The starting design was a 118-residue nanobody aimed at an endonuclease domain-containing protein from Alphaproteobacteria.

Target sequence: MSRISPITRSRARELRAEMTPQERQVWAGLRDMNRAMGTHFRRQAPIGPFIADFVDYGRRLVVEIDGGQHGGSDDAARDRFLRAQGFRVLRFWNSDVTGNLDGVLQVVLEAVEAR

Starting nanobody: QVQLVEYGGGSVQAGGYLRLSCVASGSTSSIGSIGWYRQAPGKERELVASIFSLGLIIYADSVKGRFTISRDNAKNTVYLQMNSLKPEDTAVYYCAANLVGDFWNEYWGQGTQVTVSS

Co-folded model of the target and the binder:
């Protein structure tokens, strides 16, 4: 059991569960999908050793908003793990959200409806 | 800093139609989305339809094909055209706005009653 301590994990999320402006914009759309269509997107949700920005566990759909390059190899390993668990991963840059939120949400909506 | 007022509620018979208006005032340039919600007595408020700033629309499954949401930015007004109304559409209808960058606060109107008699 090599998990982060309960204090660090719980407190960090609760006290600093701050979404970026782009994540907040995307969340507004995902929340509306939850309210209208019966999706169950959750924020900052664990999948194995990773925390996904947004996930609908039932549809096995992950949405990730990337604010910048912090390690391409970390993203690749993360994506391989998520896909091995049967998740579809939709990844968008912050610039995609800022420039075309509706397009980002349309891609997610199409993925939701394909299941 | 945003005020919303609903108009157009009323009573109609099943199969009829109504058009609701949601007029926004105040800091309207910061609105990222506007949605219509409804709440029947004893039930939780549910999203009926929402429209985003560039025109993406989300509908509840129960109203697809019958209801149409639209927007007139010059008038800061969002409309809900409700066709083929059923008694189960009876509710108080509210509009709500989410502001860009203010995800935690939703701004709500006071609601307008829609009654559909069989």
């Amino acid at each position: 059991m090599s998990r982060i301590s309960p204090i660090t994990r719980s407190r960090a999320r609760e006290l600093r569960a701050e979404m970026t402006p782009q994540e907040r914009q995307v969340w507004a759309g995902l929340r509306d999908m939850n309210r209208a269509m019966g999706t169950h997107f959750r924020r900052q949700a664990p999948i194995g050793p990773f925390i996904a920005d947004f996930v609908d566990y039932g549809r096995r759909l992950v949405v990730e908003i990337d604010g910048g390059q912090h390690g391409g190899s970390d993203d690749a390993a993360r994506d391989r793990f998520l896909r091995a668990q049967g998740f579809r991963v939709l990844r968008f840059w912050n610039s995609d959200v800022t420039g075309n939120l509706d397009g980002v949400l349309q891609v997610v909506l199409e993925a939701v409806e394909a299941r | 800093q945003v005020q919303l007022v609903e108009y157009g509620g009323g009573s109609v018979q099943a199969g009829g139609y109504l058009r609701l208006s949601c007029v926004a005032s105040g800091s309207t340039s910061s609105i990222g989305s506007i949605g219509w919600y409804r709440q029947a007595p004893g039930k939780e408020r549910e999203l009926v339809a929402s429209i985003f700033s560039l025109g993406l629309i989300i509908y509840a499954d129960s109203v697809k094909g019958r209801f149409t949401i639209s927007r007139d930015n010059a008038k800061n007004t969002v409309y809900l055209q409700m066709n083929s109304l059923k008694p189960e559409d009876t509710a108080v209808y509210y509009c709500a706005a989410n502001l860009v960058g203010d995800f935690w606060n939703e701004y709500w109107g006071q609601g307008t009653q829609v009654t559909v008699s069989s």

Numbering runs sequentially along each chain, with no antibody scheme. The nanobody sat against a mostly helical surface. Its CDR2 lay across target Ala28 to Met37 and Asp102 to Gln106, its CDR3 met target Arg24, Trp27, Arg31, Arg35 and Arg43, and framework residues added further contacts.

Every structure and effect on binding here was computed, not measured. Each candidate mutated the best nanobody so far, called the reference, and was compared with it.

## Ser53Arg and Leu54Arg

In CDR2, Ser53 grazed target Asp102, while Leu54 packed against it and made a backbone hydrogen bond to it. The pair was a large predicted improvement and became the reference. Arg53 stayed peripheral, while Arg54 kept the old contacts and added a hydrogen bond to the target's Gly99 backbone. That bond and positive charge near an aspartate may both have helped, but neither mutation was tried alone.

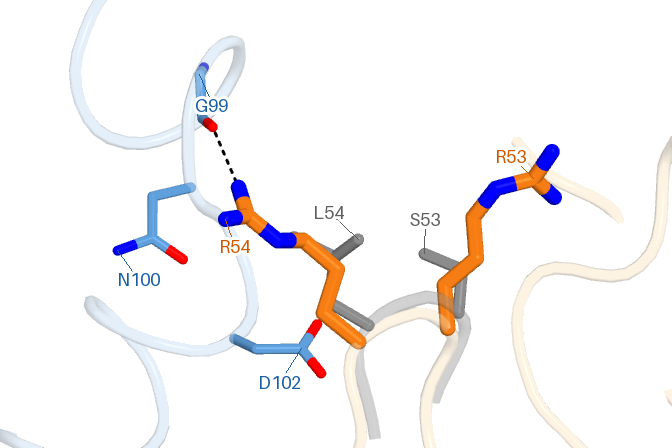
Ser53Arg and Leu54Arg near target Gly99, Asn100 and Asp102, with old side chains gray, new ones orange and target residues blue. Throughout, dashed lines are the polar contacts of just the one model drawn; the text follows the consensus of the predictions, so the two can differ.

## Leu56Ala

Leu56 in CDR2 packed against target Asp102, Leu105 and Gln106, with a backbone hydrogen bond to Asp102. Think of Leu56Ala as a large downgrade to predicted binding. No reliable pose emerged, probably because alanine was too short to cover this partly hydrophobic patch.

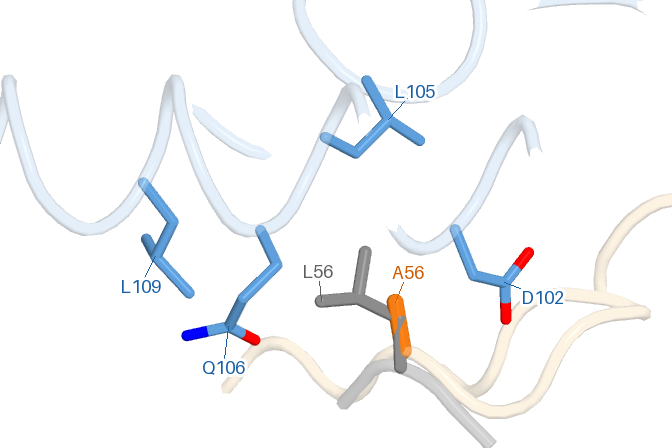
Leu56Ala overlaid on the reference pose, with target Asp102, Leu105, Gln106 and Leu109.

## Ile57Thr and Val100Gly

Ile57 in CDR2 brushed target Leu109, and Val100 in CDR3 had no consistent contact. Computed against the reference, the pair was positive for binding and was kept. Thr57 still brushed Leu109, and Gly100 just reached target Gln25. Nanobody Ile58 gained packing on target Asp32, while Phe103 lost a backbone hydrogen bond to target Arg31. These shifts offered no clear explanation.

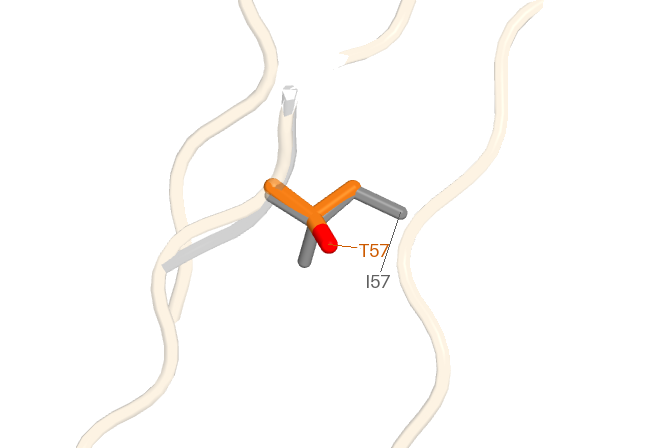
Ile57Thr, with no target residue close enough to draw.

## Asn98Thr

Asn98 in CDR3 by now only skimmed target Arg31. Asn98Thr was a predicted improvement and was carried forward. Thr98 had no consistent target contact, though nanobody Ile58 picked up packing on target Met37. Any benefit was probably indirect, perhaps through loop shape.

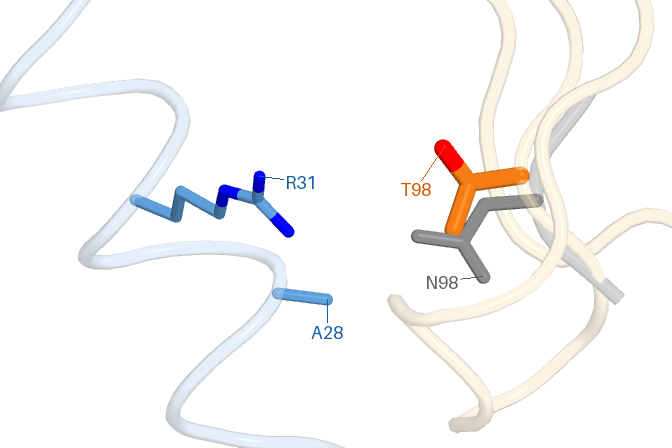
Asn98Thr beside target Ala28 and Arg31.

## Ser33Val and Ser50Asp

Ser33 in CDR1 lightly touched target Asp32, and Ser50 in CDR2 hydrogen-bonded to it. Together the mutations were a major downgrade to modelled binding, with no dependable pose. Asp50 would put one carboxylate against another, a plausible cause, although Val33 could also have contributed.

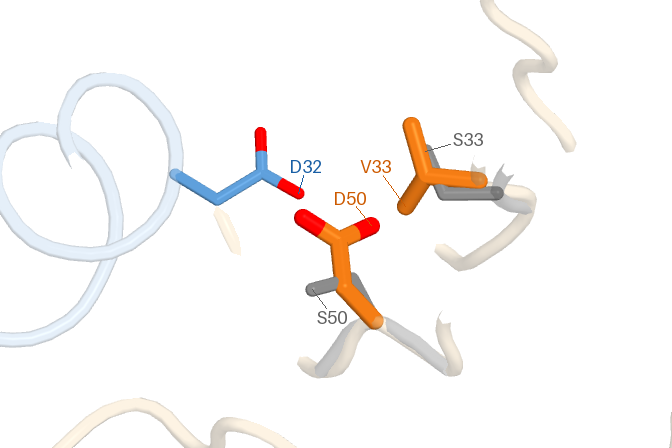
Ser33Val and Ser50Asp overlaid on the reference pose, with target Asp32.

## Gly55Asp and Phe103Tyr

Gly55 in CDR2 made a backbone hydrogen bond to target Asp102. Phe103 in CDR3 packed on target Met19, Arg24 and Trp27, and its backbone again bonded to Arg31. The computed outcome was strongly negative, and the complex could not be placed with confidence. Asp55 may have repelled Asp102 or strained the loop, but the tyrosine's share was unknown.

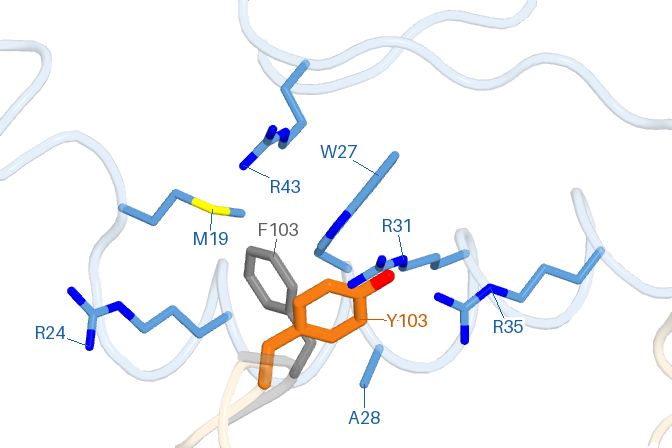
Phe103Tyr overlaid on the reference pose, with target Met19, Arg24, Trp27, Arg31 and Arg43 among the residues drawn.

## Ile58Leu

Ile58 in CDR2 rested on target Asp32, Met33 and Met37. Ile58Leu was a predicted impairment. Leucine traded Met37 for target Leu109, and nanobody Phe52 gained contact with Asp32. Both side chains are hydrophobic and equal in size, so isoleucine's branching probably fitted better.

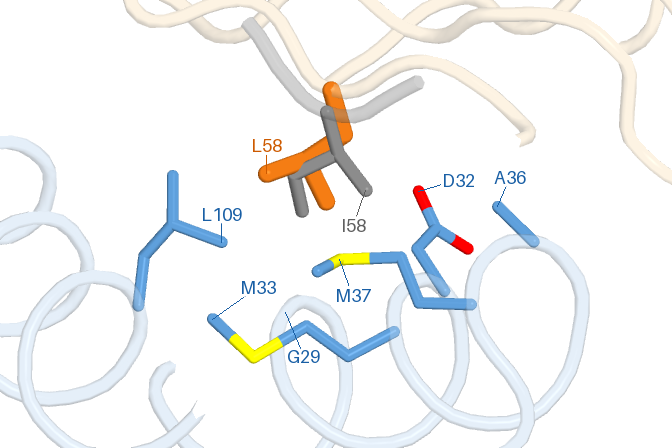
Ile58Leu among target Asp32, Met33, Met37 and Leu109.

## Gly55Asp and Gly101Thr

Gly55 bonded through its backbone to target Asp102, while Gly101 in CDR3 grazed target Arg24 and Gln25. This pair was a steep downgrade to expected binding and gave no trustworthy pose. Suspicion fell on Asp55, now shared by two poorly rated candidates.

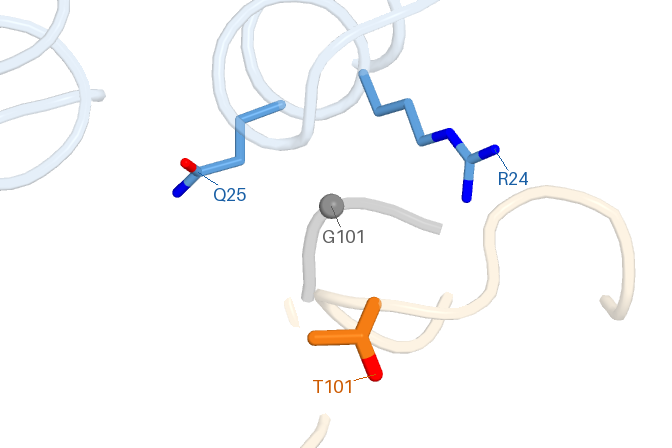
Gly101Thr overlaid on the reference pose, with target Arg24 and Gln25.

## Phe103Pro

Phe103 covered target Met19, Arg24 and Trp27 and bonded through its backbone to Arg31. Computed against the reference, Phe103Pro came out positive and was adopted. Proline packed on target Arg24 and Ala28 and kept the Arg31 bond. Its ring may have held CDR3 in a suitable shape while fitting closely against the helix.

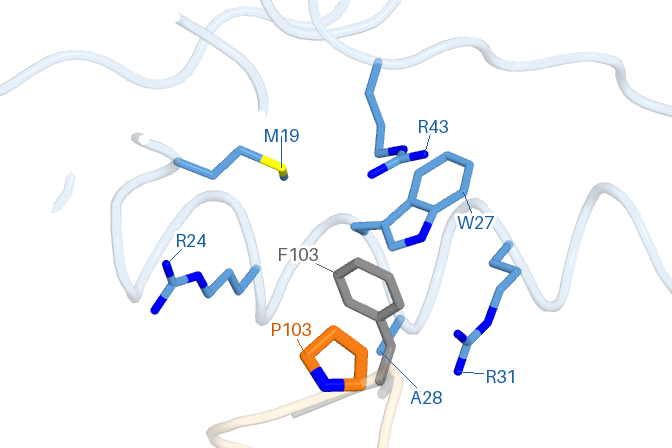
Phe103Pro with target Met19, Arg24, Trp27, Ala28, Arg31 and Arg43.

## Phe52Tyr and Pro103Thr

Phe52 in CDR2 packed on target Ala28, Gly29 and Leu105, while Pro103 met target Arg24, Ala28 and Arg31. The pair was a severe predicted impairment. Tyr52 gained a hydrogen bond to Asp32 but lost Ala28, and Thr103 kept only Ala28. Nanobody Ile58 and Ala60 also lost target Met37 and Ala36, respectively. One new bond apparently could not offset these losses, whichever mutation caused them.

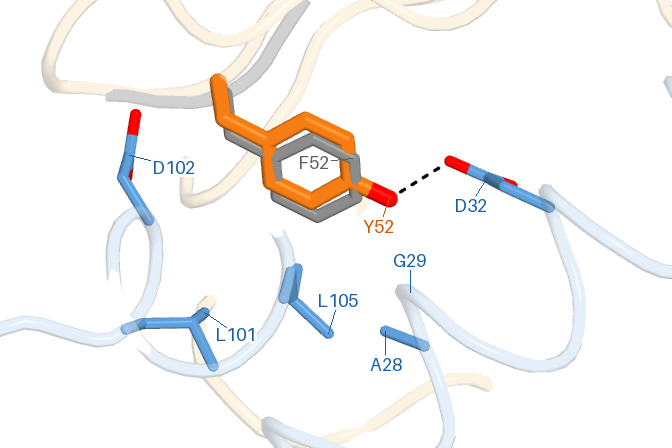
Phe52Tyr near target Ala28, Gly29, Asp32 and Leu105.

## Arg53Asn and Trp104Glu

Arg53 brushed target Asp102, and Trp104 in CDR3 packed on target Met19, Trp27 and Arg43. Think of this pair as neutral for predicted binding, leaving the reference unchanged. Asn53 remained marginal, while Glu104 formed salt bridges with target Arg31 and Arg43. Charge pairing may have made up for the lost aromatic packing.

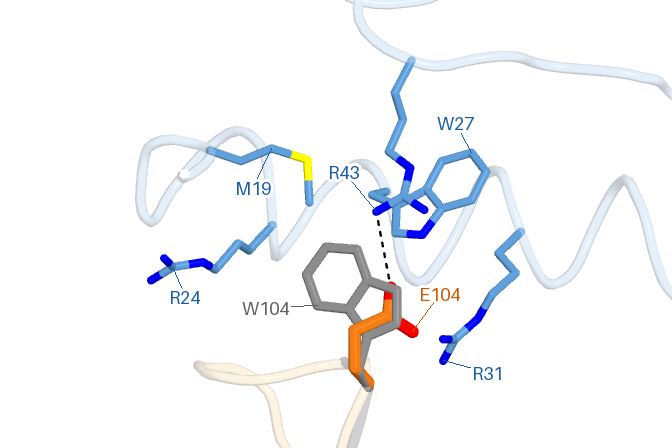
Trp104Glu with target Met19, Arg24, Trp27, Arg31 and Arg43.

## Glu106Leu

Glu106 in CDR3 formed salt bridges with target Arg31 and Arg35. The computed result for Glu106Leu was sharply negative. The nanobody adopted a different pose, with Leu106 against target Asn100, suggesting that the salt bridges had helped fix its orientation.

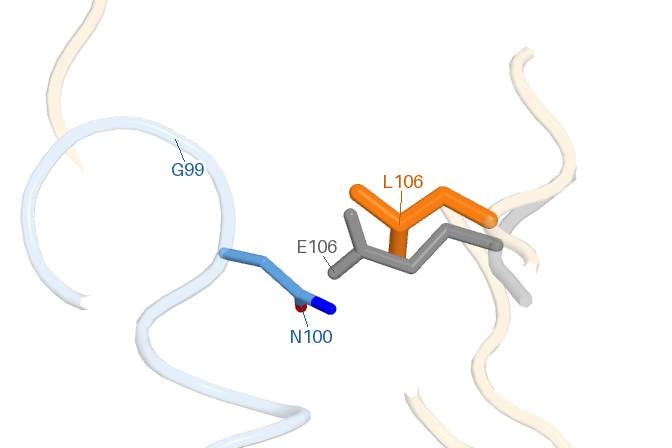
Glu106Leu near target Gly99 and Asn100, with the old binder laid onto the new pose.

## Thr28Ile and Glu106Arg

Thr28 in CDR1 had no lasting target contact, while Glu106 paired with target Arg31 and Arg35. The combination was a large predicted impairment, with no credible pose. Arg106 was the likelier cause, since it would put positive charge against both arginines.

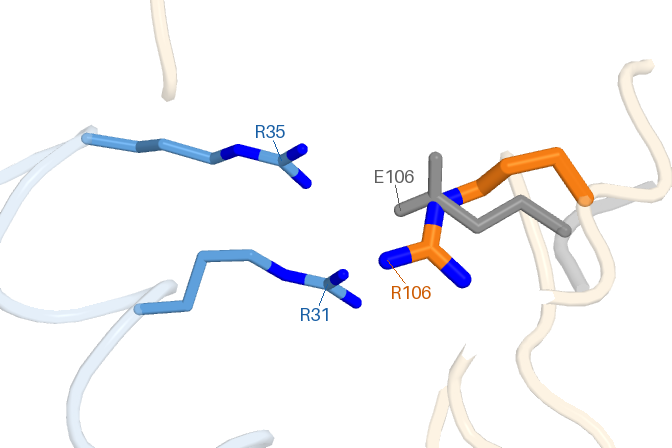
Glu106Arg overlaid on the reference pose, with target Arg31 and Arg35.

## Arg54Tyr and Pro103Trp

Arg54 engaged target Gly99 and Asp102, and Pro103 touched target Arg24, Ala28 and Arg31. These mutations amounted to a big downgrade in modelled binding. Tyr54 kept the Asp102 contacts but lost the Gly99 bond, while Trp103 kept proline's contacts and added target Gln25. Losing arginine's bond and charge, proline's rigidity, or both could explain it.

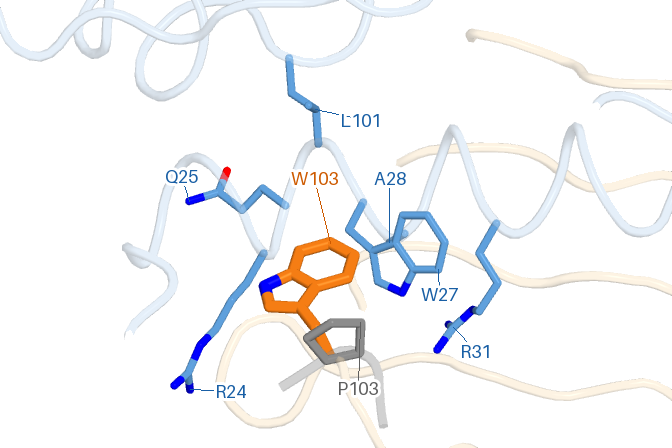
Pro103Trp near target Arg24, Gln25, Ala28 and Arg31.

## Arg53His

Arg53 sat at the edge of target Asp102. Computed against the reference, Arg53His was flat and was not kept. Histidine was equally peripheral. This tolerance suggested that Arg54 had mattered more in the first candidate.

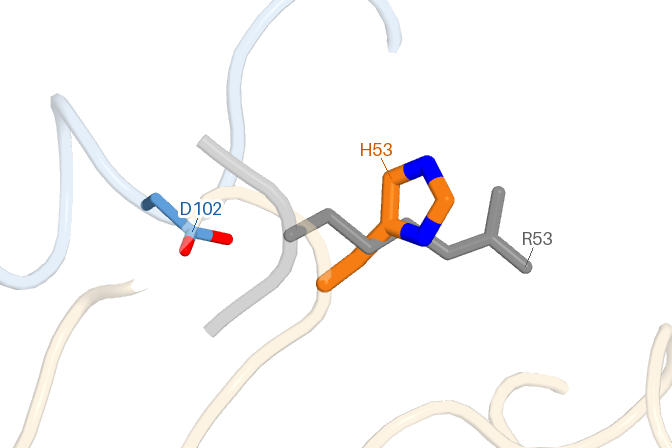
Arg53His beside target Asp102.

## Gly101Thr

Gly101 made only glancing contact with target Arg24. Gly101Thr alone was a predicted wash, so the reference stood. Threonine touched Arg24 just as lightly. This strengthened the case against Asp55 in their earlier pairing, although the reference had since acquired Pro103.

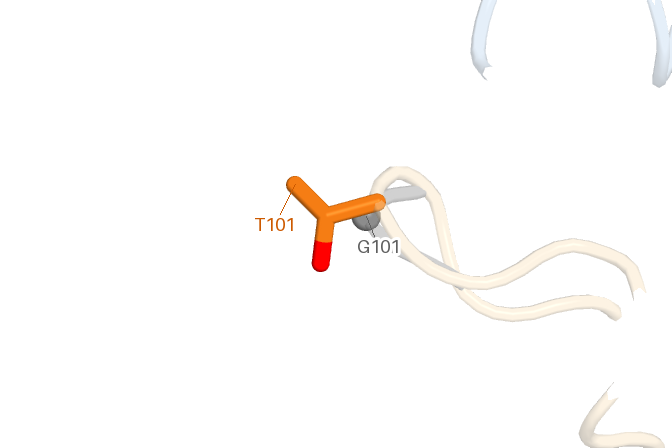
Gly101Thr, with no target residue close enough to draw.

## Pro103Glu

Pro103 packed on target Arg24 and Ala28, with a backbone hydrogen bond to Arg31. Think of Pro103Glu as a downgrade to predicted binding. Despite the nearby arginines, glutamate found no stable contact, and nanobody Trp104 lost target Met19 and Trp27. Proline had probably helped position its neighbor too.

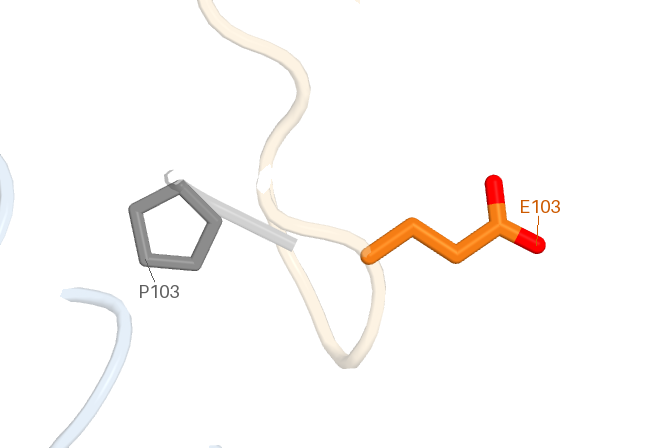
Pro103Glu with the old binder laid onto the new pose and no target residue close enough to draw.

## The overall design

The best design combined Ser53Arg, Leu54Arg, Ile57Thr, Asn98Thr, Val100Gly and Phe103Pro. It had a confidently modelled interface and far better predicted binding than the start.

Final nanobody: QVQLVEYGGGSVQAGGYLRLSCVASGSTSSIGSIGWYRQAPGKERELVASIFRRGLTIYADSVKGRFTISRDNAKNTVYLQMNSLKPEDTAVYYCAATLGGDPWNEYWGQGTQVTVSS

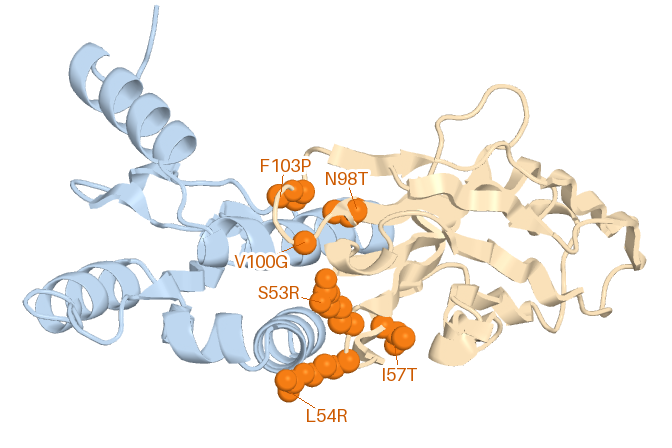
The final complex, with the target pale blue, the binder pale orange and side chains that differ from the start as orange spheres.

In CDR2, the predictions favored hydrophobic Leu56 against target Leu105, and Ile58 against target Met33 and Met37. They also supported Ser50, Phe52, Arg54 and Gly55, though that evidence came from paired mutations. In CDR3, they favored acidic Glu106 facing target Arg31 and Arg35, and rigid Pro103 against target Arg24 and Ala28. Binder positions 53 and 101 tolerated the alternatives tried, and position 104 appeared to accept either aromatic packing or salt bridges.

The framework contacts persisted but were never tested: Tyr37 with target Arg35, Leu47 with target Asp32, Arg35 and Ala36, and Lys64 with target Glu113.

The predictions argued against shrinking the binder's Leu56, swapping Ile58 for leucine, removing the negative charge at 106 or putting glutamate at 103. Less directly, they warned against aspartate at binder positions 50 and 55, where it would face the target's own Asp32 and Asp102.